User: The target is the pyocin activator protein PrtN from Moraxellaceae, or possibly one domain of it: MTNFNTEQMLIMRYGFTPLIPLDKVASDYLPPLTKTELHRKAKHGQLGFSVVNNGSDGKPAYYVPLASLVAWIDHEIDEANSDHLAMQA

My starting design is a 93-residue minibinder: MSKLERRKNFHKGLKNLYKGMPEGLKKGYERIEILKELSKSPDKKLAKKAKKALKLNIKMTKENKEFIGDTSEDAKEYIEMVEEQVEELEEEQ

Computed backbone of the complex, before any changes:
């Protein structure tokens, strides 16, 4: 259980883009949330990955940087691998 | 966010990334077909640009196909491992 090329997988999924709309990421990675709940969690940093607001005053537009999603997935891979190895000890 | 919630989210994301790879490849083939049509245009400037883009897109699509082939069994086994970890975490609650 070694290297995924996480960046290439994400590029194949989302295209070569530095910013992915939050709604698309949430659809893939989170349980169903209302738009209001999703945006509240994004504003308060409760999603587990970094989110940027590229909207205007009063109309937020949340995006997930590709690099942040790569980092989040790689972190989860490391933790899952650690748990797997601990079970073998 | 609890470890169980994080692992469930990660498991869902892995499955969606895995499912998305064939769709990305399909779109690559669709782009190639469009570029083949444009390469036959009587507009010589458009046809020349389309032929250049066609060569690049064939190379990119071939590389993506090889990546999917190289990665598919490992990704599937990893998804299964994480699924078992989620089940174990649910039983520990």
């Amino acid at each position: 259980m070694t290297n995924f090329n996480t960046e290439q997988m994400l590029i194949m999924r989302y295209g070569f883009t530095p910013l992915i709309p939050l709604d698309k990421v949430a659809s893939d990675y989170l349980p169903p949330l209302t738009k209001t709940e999703l945006h509240r969690k994004a504003k308060h940093g409760q999603l587990g990955f970094s989110v940027v607001n590229n909207g205007s005053d009063g109309k937020p537009a949340y995006y997930v940087p590709l690099a942040s999603l790569v980092a989040w997935i790689d972190h989860e891979i490391d933790e899952a691998n650690s748990d797997h190895l601990a079970m073998q000890a | 966010m609890s470890k169980l919630e994080r692992r469930k989210n990660f498991h869902k994301g892995l499955k969606n990334l895995y499912k998305g790879m064939p769709e990305g490849l399909k779109k690559g083939y669709e782009r190639i077909e469009i570029l083949k049509e444009l390469s036959k245009s009587p507009d010589k400037k458009l046809a020349k640009k389309a032929k250049k883009a066609l060569k690049l897109n064939i190379k990119m699509t071939k590389e993506n196909k090889e990546f999917i082939g190289d990665t598919s069994e490992d990704a599937k086994e990893y998804i299964e491992m994480v699924e078992e970890q989620v089940e174990e975490l649910e039983e520990e609650q």

Where does it sit?

Model: Its two helices lie across a mostly helical site. There the target offers nonpolar side chains, including Phe4, Met9, Met12 and Ile77, and acidic ones, including Asp28, Glu76, Glu79 and Asp83. All structures and binding outcomes here are computed predictions, not measurements.

User: What does Q85E do in the binder's second helix?

Model: The modelled interaction gets far weaker. Binder Gln85 rests against the target's Ala80 and hydrogen-bonds to its backbone, whereas the variant has no reliable placement. Glutamate's side chain cannot donate a hydrogen bond and brings negative charge near target Asp83, which may matter in this particular design.

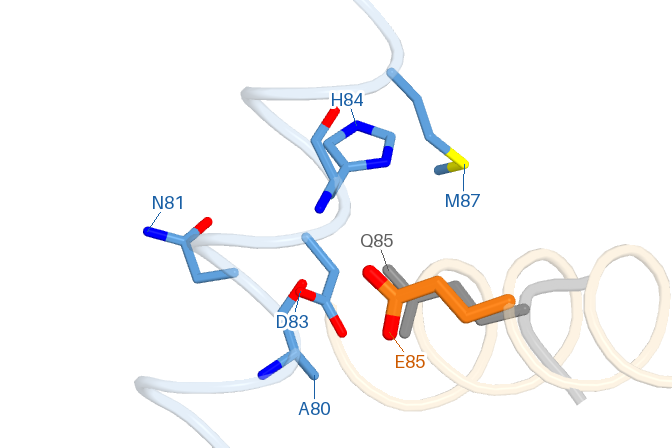
Q85E near target Ala80, Asp83 and His84, with the old side chain gray, the new one orange and target residues blue. Each close-up shows one of several predicted models, with close polar atoms joined by dashes; the text goes by what most predictions agree on, which may be fewer bonds.

User: And G13F, in the first helix?

Model: Predicted binding stays about the same, so the starting design remains the running best. Binder Gly13 only grazes target Asp28 and Tyr29, while phenylalanine lies against both and reaches Leu10, Trp72 and Ile73. Other contacts come and go, and losses such as binder Lys12's hydrogen bond to target Ser27 may offset the gains.

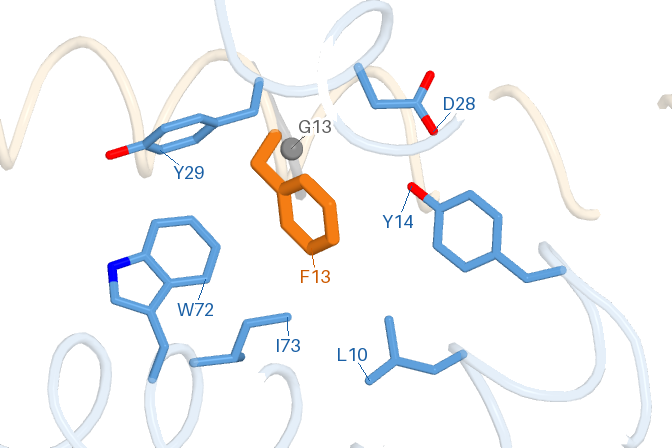
G13F among target Leu10, Asp28, Tyr29, Trp72 and Ile73.

User: How does R7H/N16K fare?

Model: It greatly weakens the modelled interaction. Originally, binder Arg7 forms a salt bridge with target Asp83, and binder Asn16 hydrogen-bonds to the backbone of target Asp28. The variant cannot be placed with confidence. Histidine, being shorter and mostly neutral, probably loses the bridge, but either mutation could be responsible.

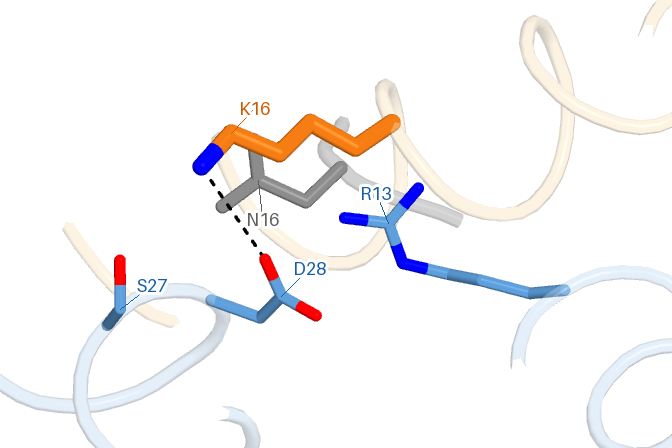
N16K beside target Arg13, Ser27 and Asp28.

User: What about F10L?

Model: The modelled interaction gets stronger, making this the running best. Leucine sits on the same target residues as phenylalanine, Glu76 and Ile77. On the other helix, binder Met81 gains contact with target Asn81, while binder Ala75 and Tyr78 give up some contacts. The smaller side chain may let the helices settle more comfortably, though the contacts alone don't show why.

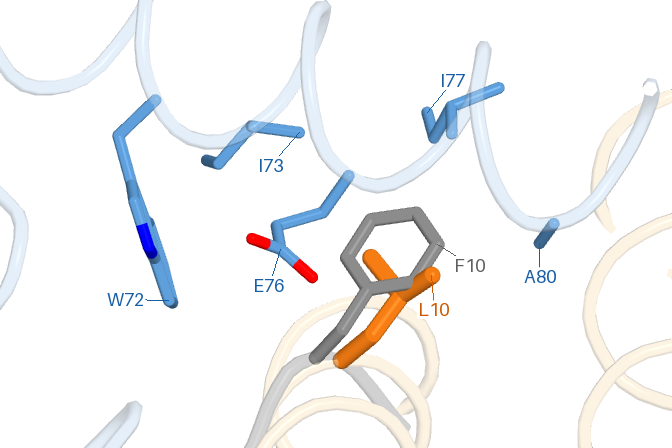
F10L with target Trp72, Glu76, Ile77 and Ala80.

User: With Leu10 in place, what does M81K/V86I do?

Model: Predicted binding becomes far weaker, and no dependable arrangement emerges. Binder Met81 lies against target Ala80, Asn81 and His84, while binder Val86 has no lasting contact. Putting a charge into methionine's packed position is the likelier cause, although the mutations aren't separated.

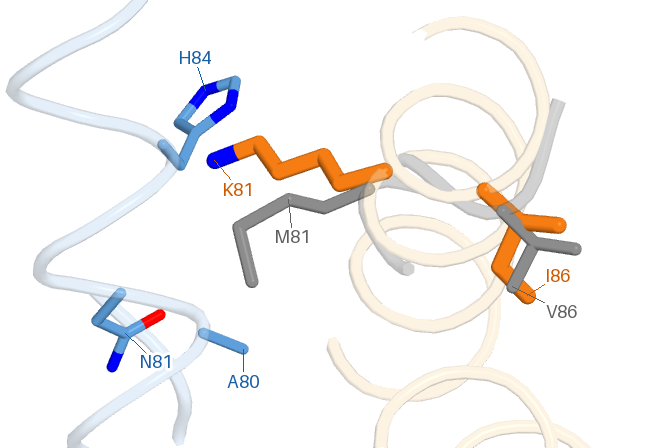
M81K/V86I with target Ala80, Asn81 and His84.

User: What happens with R31M?

Model: The modelled interaction is essentially unchanged, and the mutation is not kept. Neither side chain at this first-helix position steadily touches the target. Binder Ala75 regains contact with target Phe4, to no evident benefit.

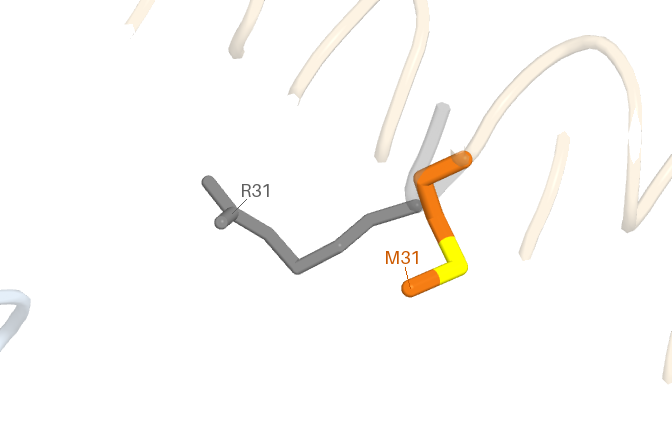
R31M, with no target residue close enough to draw.

User: And R31E/K59E?

Model: This also leaves predicted binding about level. Both positions stay off the interface, which probably explains why reversing their charges is tolerated. A salt bridge appears between binder Glu23 and target Arg13, but the running best stands.

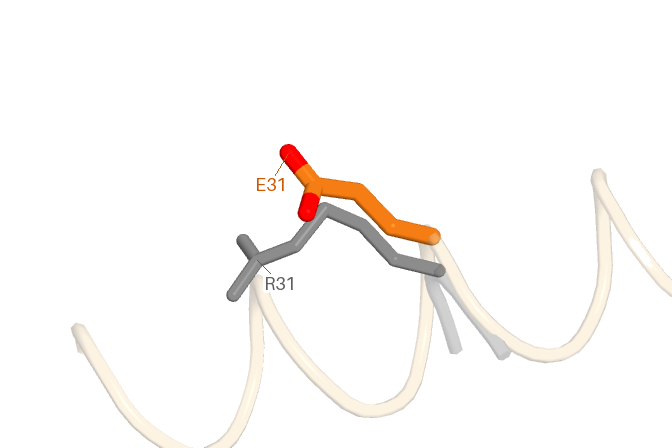
R31E, with the old binder overlaid on the new pose and no target residue within drawing range.

User: What comes of A75L/Y78L?

Model: The pair strengthens the modelled interaction and is carried forward. On the second helix, binder Ala75 hardly reaches target Phe4, whereas Leu75 packs against it. Binder Leu78 keeps tyrosine's contacts with target Phe4 and Ile77. Among other gains, binder Thr71 also meets Phe4. Better nonpolar cover for that ring is a plausible reason, though neither mutation can be credited alone.

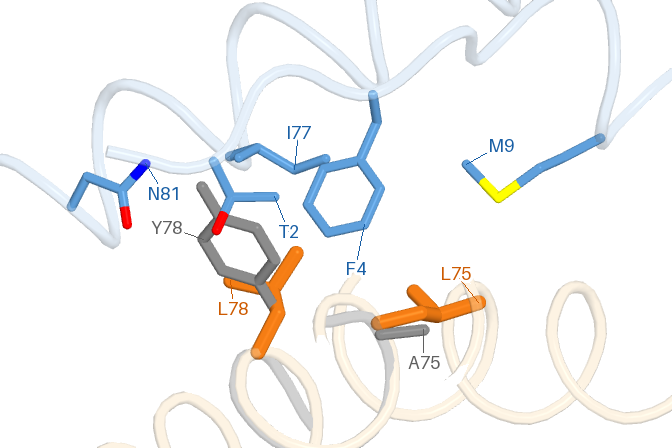
A75L/Y78L around target Phe4, Met9 and Ile77.

User: How about I68F/T71I?

Model: The modelled interaction gets stronger again, giving a new running best. Binder Ile71 replaces a polar side chain with a hydrocarbon against target Phe4. Binder Phe68 only skims target Met12, which Ile68 packs against, but binder Leu25 now meets that methionine. The Glu23 bridge to target Arg13 disappears. More hydrophobic surroundings for Phe4 may help, but the gain belongs to the pair.

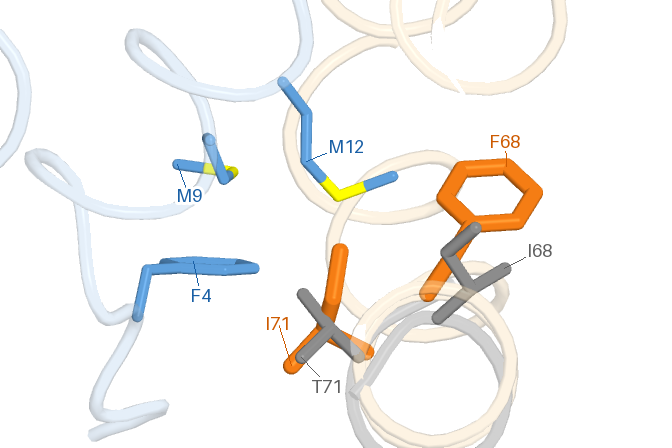
I68F/T71I near target Phe4, Met9 and Met12.

User: What does E73D/Q85E do to that design?

Model: Predicted binding hardly moves, so neither mutation stays. Binder position 73 has no steady contact either way. Binder Glu85 trades the hydrogen bond to target Ala80's backbone for one to His84's, and sits near the like charge of target Asp83. Since Q85E alone is so damaging in the starting design, its cost apparently depends on the surrounding sequence.

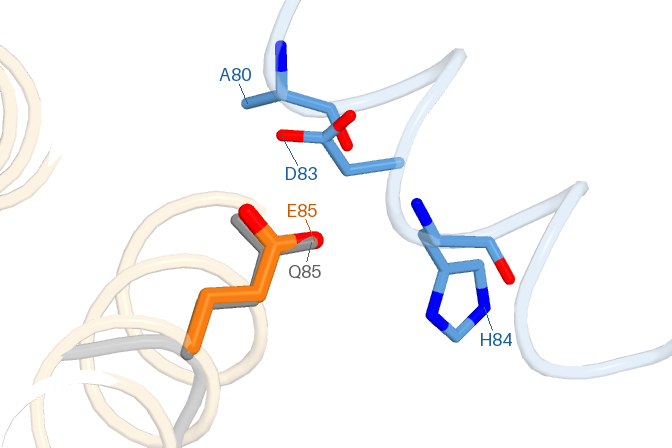
Q85E beside target Ala80, Asp83 and His84.

User: And L75Y?

Model: There is no real change in the modelled interaction, so leucine remains. Tyrosine keeps the contact with target Phe4 and extends to Met9, while binder Lys12 parts from target Tyr29. Either large side chain seems able to cover Phe4.

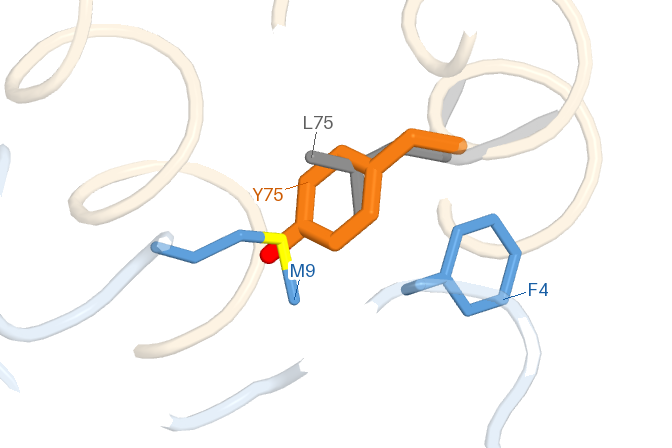
L75Y with target Phe4 and Met9.

User: What is the result of N64W/F67M?

Model: The modelled interaction gets weaker. Binder Asn64 hydrogen-bonds to target Gln8, and tryptophan gives that up while reaching target Ile11 and Phe16. Binder Met67 retains phenylalanine's contacts with target Gln8, Met9 and Met12, but loses Asn5. The added nonpolar contact may not repay the loss of the hydrogen bond or of Phe67's flat ring.

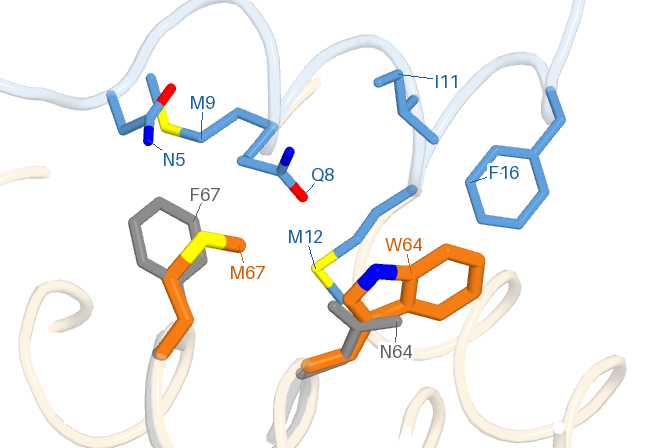
N64W/F67M among target Asn5, Gln8, Met9, Ile11, Met12 and Phe16.

User: How does R6K/I71K turn out?

Model: Predicted binding is much weaker. Binder Arg6 bridges to target Glu76 and Glu79, but lysine keeps only the bridge to Glu79. Binder Lys71 leaves target Phe4 to hydrogen-bond with the backbone of Asn3, and binder Leu75 loses Phe4 too. Both poorer charge pairing and a less covered ring could contribute.

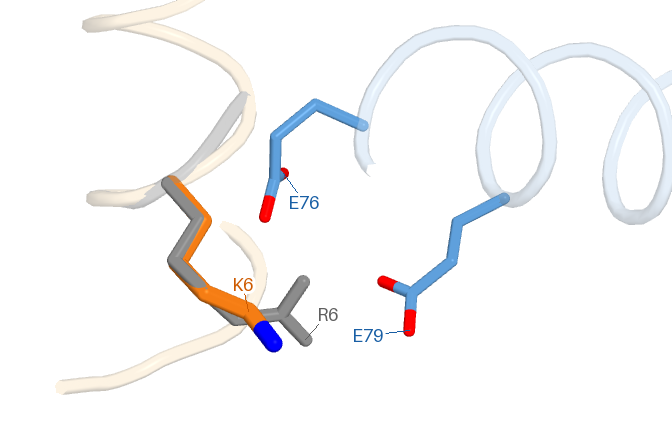
R6K facing target Glu76 and Glu79.

User: What about E88W?

Model: The modelled interaction holds steady, and the running best is unchanged. Binder Glu88 just brushes target Met87, whereas tryptophan rests on it. Extra packing at this edge of the site appears to add little.

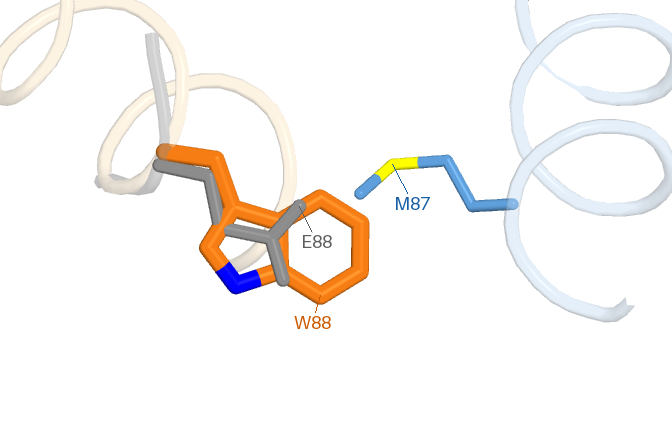
E88W next to target Met87.

User: And F67H/M81I?

Model: This variant weakens the modelled interaction sharply. Binder Phe67 spans target Asn5, Gln8, Met9 and Met12, but histidine holds none of them. Binder Ile81 keeps target His84 and picks up Met1, while losing Ala80 and Asn81. Contacts also shift elsewhere. A more polar ring and a shorter, branched side chain may each fit less well.

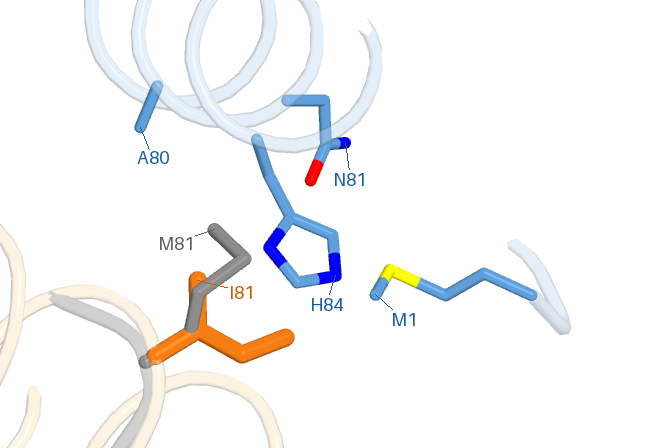
M81I with target Met1, Ala80, Asn81 and His84.

User: What does L46K do?

Model: It makes no appreciable difference to predicted binding and is not retained. Neither leucine nor lysine at this second-helix position keeps contact with the target.

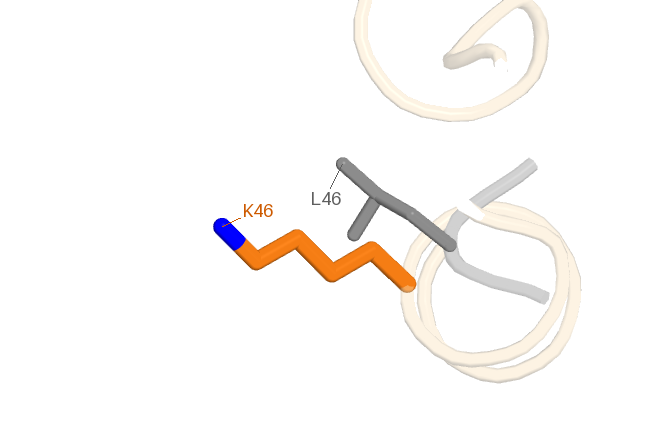
L46K, with the old binder superimposed on the new pose and no target residue near enough to show.

User: Which design is best overall?

Model: The one carrying F10L/I68F/T71I/A75L/Y78L, whose interface is confidently predicted and whose modelled interaction is far stronger than the starting design's: MSKLERRKNLHKGLKNLYKGMPEGLKKGYERIEILKELSKSPDKKLAKKAKKALKLNIKMTKENKEFFGDISEDLKELIEMVEEQVEELEEEQ

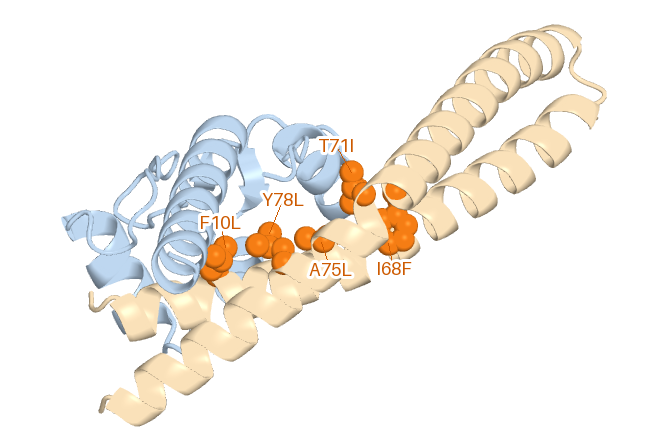
The whole final complex, with the target pale blue, the binder pale orange and side chains that differ from the start as orange spheres.

User: What does this target want from a binder?

Model: The predictions favor a nonpolar center with polar partners around it. Binder Ile71, Leu75 and Leu78 surround target Phe4, and tyrosine also serves at 75. Binder Leu17, Met21, Leu25 and Phe67 cover the patch around target Met9 and Met12. Leucine suits binder position 10 better than phenylalanine, and binder Met81 lies along target Ala80, Asn81 and His84.

Around that center, binder Lys3, Arg6 and Arg7 supply positive charge for the target's Glu76, Glu79 and Asp83. Binder Lys12, Asn16 and Gln85 hydrogen-bond to the target's backbone, and binder Asn64 to target Gln8.

The predictions disfavor variants with lysine at binder positions 71 or 81, or replacements for Arg6, Arg7 or Phe67, although all that evidence comes from paired mutations. Glutamate at 85 is risky depending on context, and extra bulk at 13 or 88 adds contact without strengthening the modelled interaction.